# Shaping a nanobody against a gamma-glutamylcyclotransferase family protein

A tryptophan sits in a loop of this bacterial gamma-glutamylcyclotransferase family protein, with tyrosines and charged residues nearby. Our binder is a nanobody directed at that site. All structures and outcomes here come from computation, not from experiment.

Target sequence: MSVIFMNFKLVLFMAKFERVFVYGSLRKGASNAHRMAKANFLCKAMVAGELYQVSWYPGLVLNGASPVIGEVYEVPRKLMDDLDAYEGSEYRRLRRMVTDSGGAQHEVWIYEFIADAKNLQKNPEWRLDGG

Starting nanobody: QVQLVESGGGSVQAGGSLRLSCAASGYTLGDLDVGWFRQAPGKEREGVAALDGRYGRTYYADSVKGRFTVSLDNAKNTVYLQMNSLKPEDTALYYCAAVKDSGKRVLRPESYKYWGQGTQVTVSA

Numbering is sequential along each chain and follows no antibody scheme. Every change is in the binder, and each step is built on and compared with the running best.

## Step 1

Problem: Binder Leu29 (CDR1) and Asp52 (CDR2) make no steady target contact. What do Leu29Phe and Asp52Asn do to predicted binding?

Solution: They weaken it, and the variant has no reliable pose. Contacts do not explain this; the added bulk or lost charge may disturb the binder's loops.

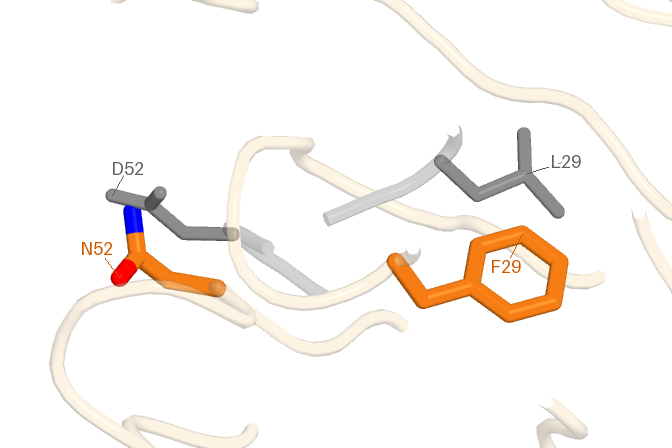
Leu29Phe and Asp52Asn, with old side chains gray and new ones orange; target residues, blue in other close-ups, are too distant to appear. These views use one predicted model apiece and draw its polar contacts as dashes; the discussion ignores those that don't recur across predictions.

## Step 2

Problem: In CDR3, Arg105 hydrogen-bonds to target Ser89 and rests against Glu90, while Leu107 grazes target Trp56. With Arg105Gly and Leu107Phe, is predicted binding tighter or looser?

Solution: Tighter, and this becomes the running best. Neither new residue holds a steady contact, so the gain has no direct explanation. Glycine may let the loop settle more comfortably.

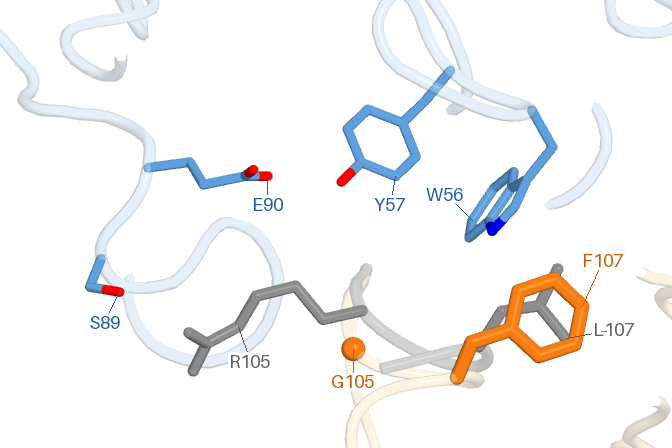
Arg105Gly and Leu107Phe beside target Trp56, Tyr57, Ser89 and Glu90.

## Step 3

Problem: Tyr59 (CDR2) lies against target Trp56. Arg108 (CDR3) hydrogen-bonds to target Tyr57 and forms a salt bridge with Glu90. Do Tyr59Phe and Arg108Met weaken or strengthen predicted binding?

Solution: They weaken it greatly. Phe59 still meets target Trp56 and Met108 touches Glu90, but the hydrogen bond and salt bridge are gone. Losing the charge is a plausible cause, though the missing tyrosine hydroxyl may also matter.

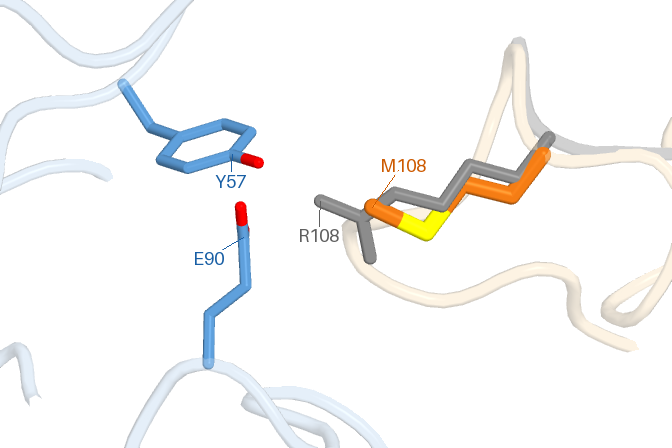
Arg108Met with target Tyr57 and Glu90.

## Step 4

Problem: Tyr59 leans on target Trp56, and Asp101 (CDR3) forms a salt bridge with target Arg35. Is the binder predicted to bind better with Tyr59Asp and Asp101Glu?

Solution: No, far worse, with no trustworthy pose. Aspartate is a poor substitute for a ring against tryptophan, and the longer glutamate may misplace its charge. Either could be responsible.

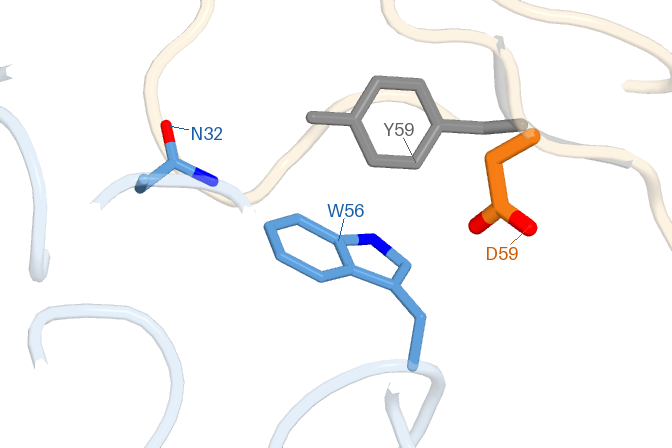
Tyr59Asp, laid onto the earlier design's pose, with target Asn32 and Trp56.

## Step 5

Problem: Tyr55 (CDR2) rests on target His34. Lys104 (CDR3) nestles among target Trp56, Tyr57, Tyr86 and Tyr91, forming a salt bridge with Glu87, a hydrogen bond to Tyr91 and a backbone hydrogen bond with Tyr86. What do Tyr55His and Lys104Gln do to predicted binding?

Solution: They weaken it sharply, leaving the pose uncertain. An aromatic pocket containing an acid suits a positive charge, which glutamine lacks, although the histidine may share the blame.

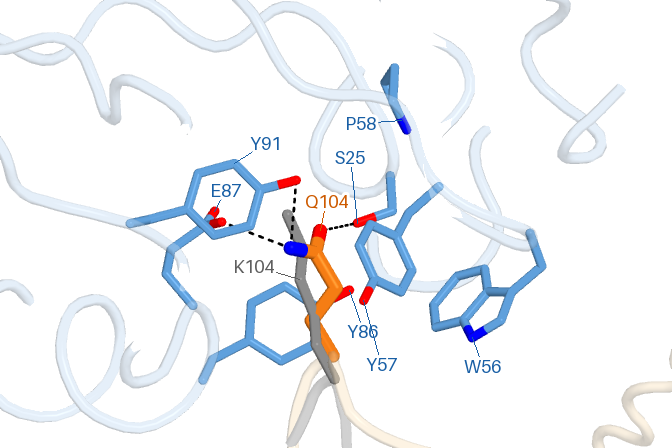
Lys104Gln amid target Trp56, Tyr57, Tyr86, Glu87 and Tyr91.

## Step 6

Problem: Gly30 (CDR1) and Ser102 (CDR3) have no steady target contact. Do Gly30Ser and Ser102Ala make predicted binding tighter or looser?

Solution: Tighter, and both are carried forward. Neither new residue engages the target, but binder Tyr59 gains a hydrogen bond to target Asn32, and binder Phe107 now packs against target Trp56. The benefit is probably indirect, through loop shape.

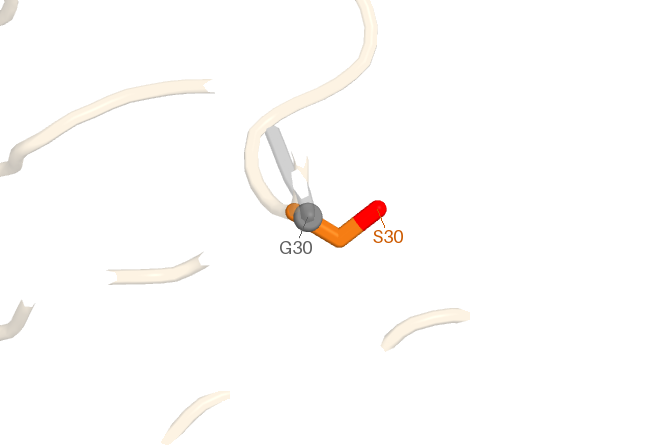
Gly30Ser, with no target residue near enough to draw.

## Step 7

Problem: Tyr55 contacts target His34, while Tyr59 touches both target Asn32 and Trp56. Do Tyr55Phe and Tyr59Ser weaken or strengthen predicted binding?

Solution: They weaken it greatly. Phe55 keeps its contact, but Ser59 loses the hydrogen bond and only brushes target Trp56. Binder Val106 and Phe107 leave that tryptophan, and binder Arg57 shifts onto it from target Ser31. Removing the ring at 59 may unsettle the whole patch.

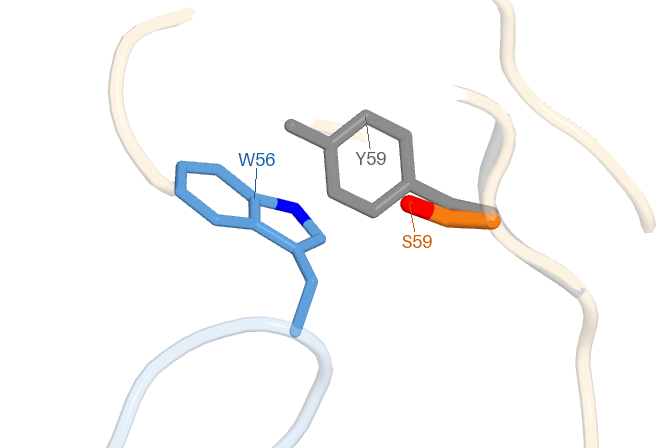
Tyr59Ser near target Trp56, with the old binder laid onto the new pose.

## Step 8

Problem: Again, Tyr55 meets target His34, and Tyr59 meets target Asn32 and Trp56. Is the binder predicted to bind better with Tyr55Val and Tyr59Ser?

Solution: No, far worse. Val55 has no steady contact, and Ser59 hardly reaches target Trp56. Binder Arg57 and Val106 lose their packing, and binder Lys104 loses its hydrogen bond to target Tyr91. The serine shared with step 7 is a likely culprit, though it is never tested alone.

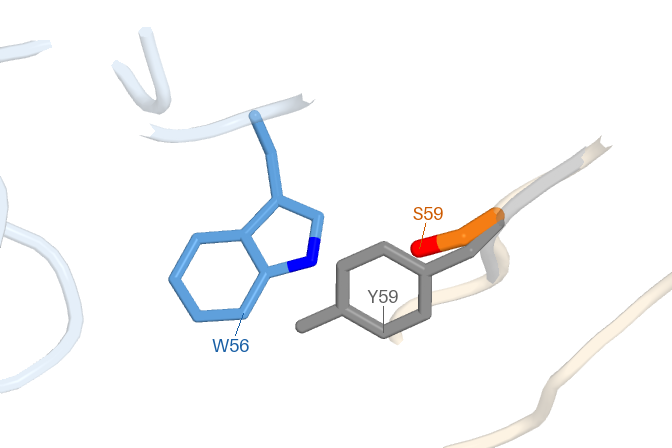
Tyr59Ser and target Trp56, with the old binder placed on the new pose.

## Step 9

Problem: Val106 and Phe107 in CDR3 both press against target Trp56. What do Val106His and Phe107Leu do to predicted binding?

Solution: They weaken it severely. Neither new residue keeps a steady contact, which suggests that the hydrophobic cover over the tryptophan has come apart.

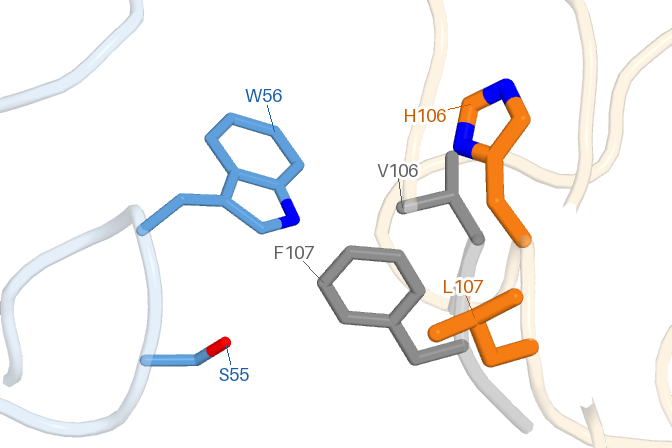
Val106His and Phe107Leu near target Ser55 and Trp56.

## Step 10

Problem: Tyr59 hydrogen-bonds to target Asn32 and lies against Trp56. With Tyr59Asn alone, is predicted binding tighter or looser?

Solution: Far looser. Asn59 still touches target Trp56 but loses the bond to Asn32, and a new hydrogen bond from binder Arg57 to the backbone of target Ser31 does not compensate. This position appears to need tyrosine's reach and broad ring.

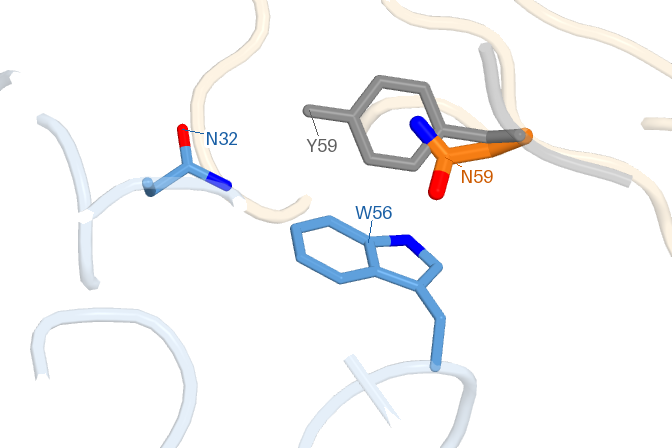
Tyr59Asn with target Asn32 and Trp56.

## Step 11

Problem: Asp101 pairs with target Arg35, and Lys104 with target Glu87 in the aromatic pocket. Do Asp101Glu and Lys104Arg weaken or strengthen predicted binding?

Solution: They weaken it greatly, and no dependable pose emerges. Both charges are preserved, so length or shape probably matters at one position or both.

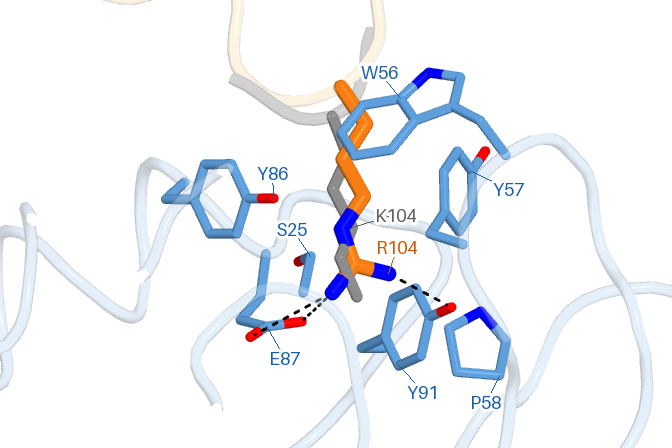
Lys104Arg among target Trp56, Tyr57, Tyr86, Glu87 and Tyr91.

## Step 12

Problem: Arg57 (CDR2) rests against target Ser31. Is the binder predicted to bind better with Arg57Val?

Solution: Yes, better, and this becomes the running best. Val57 keeps the contact, and binder Arg108 regains a hydrogen bond to target Tyr57. A compact side chain may do the same packing without the cost of immobilizing a long, charged one.

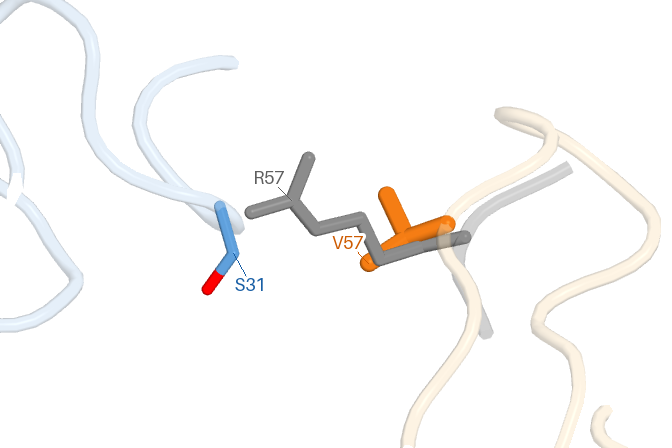
Arg57Val against target Ser31.

## Step 13

Problem: Tyr55 sits against target His34, and Lys104 fills the aromatic pocket beside target Glu87. What do Tyr55Ser and Lys104Tyr do to predicted binding?

Solution: They weaken it greatly. Ser55 still touches target His34, while Tyr104 packs among the pocket's rings and hydrogen-bonds to target Ser25 and Glu87. The salt bridge and the bonds to target Tyr86 and Tyr91 vanish, however. Filling the pocket may not be enough, though the serine could also contribute.

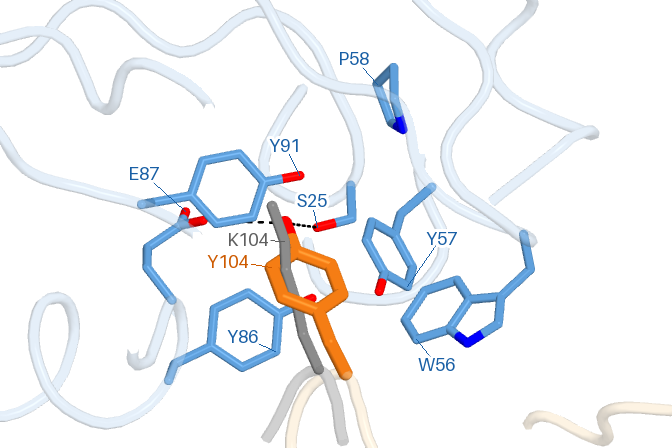
Lys104Tyr with target Ser25, Trp56, Tyr57, Tyr86, Glu87 and Tyr91.

## Step 14

Problem: Gly103 (CDR3) skims target Arg35, Trp56 and Tyr86, next to Lys104 in its pocket. Do Gly103Trp and Lys104Trp make predicted binding tighter or looser?

Solution: Far looser, with no credible pose. Adjacent tryptophans probably crowd this close approach, and the positive charge is lost as well.

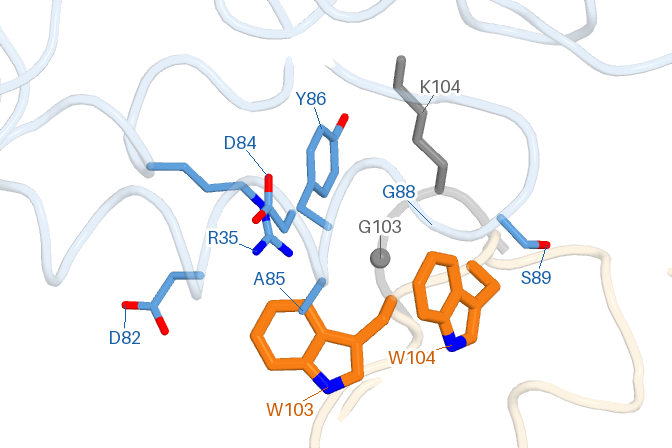
Gly103Trp and Lys104Trp, laid onto the earlier design's pose, near target Arg35, Asp82, Tyr86 and Ser89.

## Step 15

Problem: Phe107 lies against target Trp56. Does Phe107Leu alone weaken or strengthen predicted binding?

Solution: Neither; it holds about steady, and the running best keeps its phenylalanine. Leu107 also packs against the tryptophan, although binder Val57 slips off target Ser31. Either hydrophobic residue seems adequate, which points to Val106His as the main trouble in step 9, albeit on an earlier design.

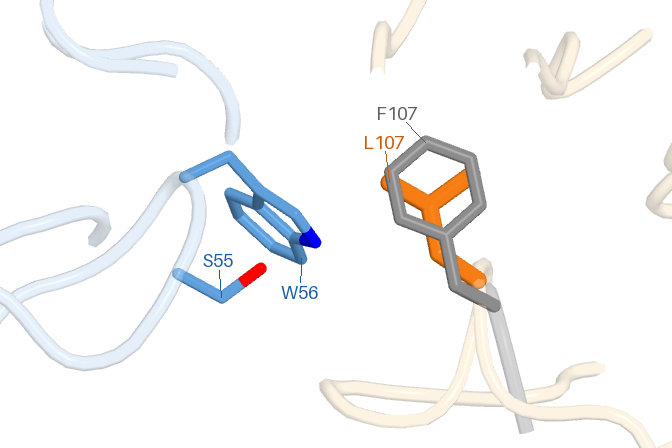
Phe107Leu beside target Ser55 and Trp56.

## Step 16

Problem: Lys104 threads between the target's aromatic rings to reach Glu87. Is the binder predicted to bind better with Lys104Gly?

Solution: No, far worse, and the pose becomes unreliable. Glycine offers neither packing nor charge. Because this change comes alone, it is the clearest evidence that the lysine anchors the modelled interface.

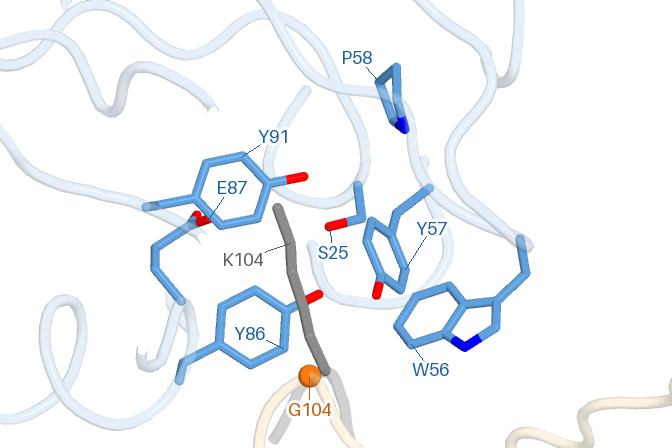
Lys104Gly, laid onto the earlier design's pose, amid target Trp56, Tyr57, Tyr86, Glu87 and Tyr91.

## Step 17

Problem: Tyr55 contacts target His34, and Val57 contacts target Ser31. What do Tyr55Leu and Val57Thr do to predicted binding?

Solution: They weaken it. Leu55 keeps its contact, but Thr57 only grazes target Ser31, and binder Arg108 loses its hydrogen bond to target Tyr57. The missing ring or the added polarity could loosen the fit.

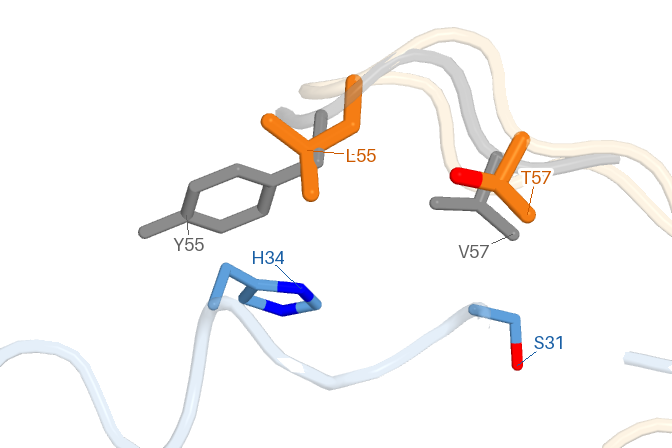
Tyr55Leu and Val57Thr with target Ser31 and His34.

## Step 18

Problem: Val57 packs against target Ser31. With Val57Tyr, is predicted binding tighter or looser?

Solution: Looser, although the new tyrosine keeps that contact and adds a hydrogen bond to the backbone of target Ala30. The contacts do not account for the decline; a bulky side chain may simply fit less well here.

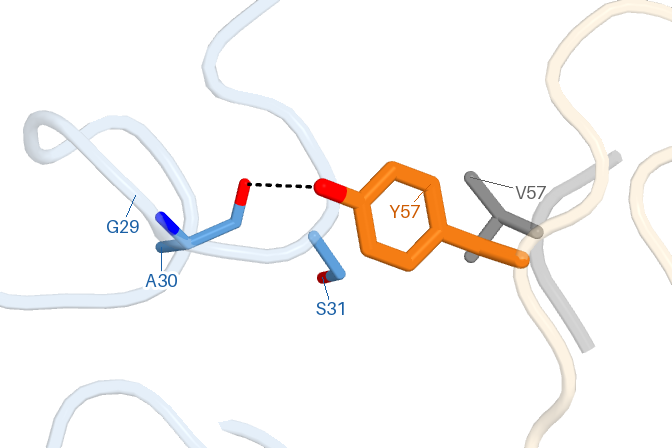
Val57Tyr near target Gly29, Ala30 and Ser31.

## The resulting design

The overall best comes from step 12 and carries Gly30Ser, Arg57Val, Ser102Ala, Arg105Gly and Leu107Phe. It is predicted to bind far better than the starting nanobody, with a confidently modelled interface.

Final sequence: QVQLVESGGGSVQAGGSLRLSCAASGYTLSDLDVGWFRQAPGKEREGVAALDGRYGVTYYADSVKGRFTVSLDNAKNTVYLQMNSLKPEDTALYYCAAVKDAGKGVFRPESYKYWGQGTQVTVSA

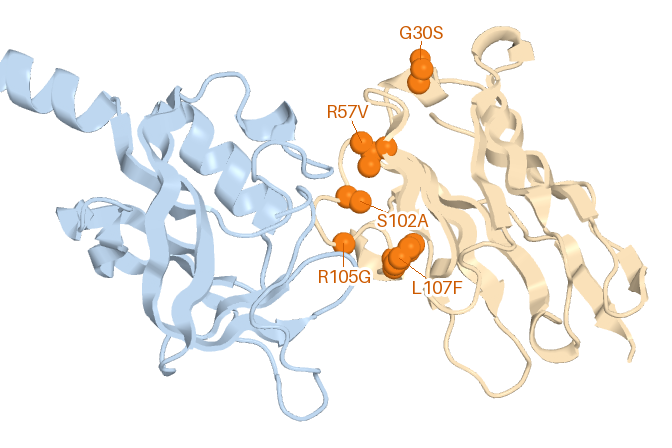
The whole final complex, with the target pale blue, the binder pale orange and side chains that differ from the start as orange spheres.

## What this target wants

The predictions favor a lysine at binder position 104, reaching past target Trp56, Tyr57, Tyr86 and Tyr91 to Glu87. They also favor covering target Trp56 with tyrosine at binder position 59, which bonds to target Asn32 too, valine at 106, and phenylalanine or leucine at 107. At binder position 57, compact valine fares better against target Ser31 than arginine or tyrosine.

Binder Asp101 and Arg108 supply salt bridges to target Arg35 and Glu90, and binder Tyr55 rests on target His34. Keeping them is favored, with less certainty because none is changed alone. Small residues at binder positions 102 and 105 accompany predicted gains without steady contacts of their own.

The predictions argue against replacing the lysine, shrinking the tyrosine at 59, putting histidine at 106 or loading the CDR3 tip with bulky rings. They also caution that a preserved charge or an extra hydrogen bond does not guarantee a better design.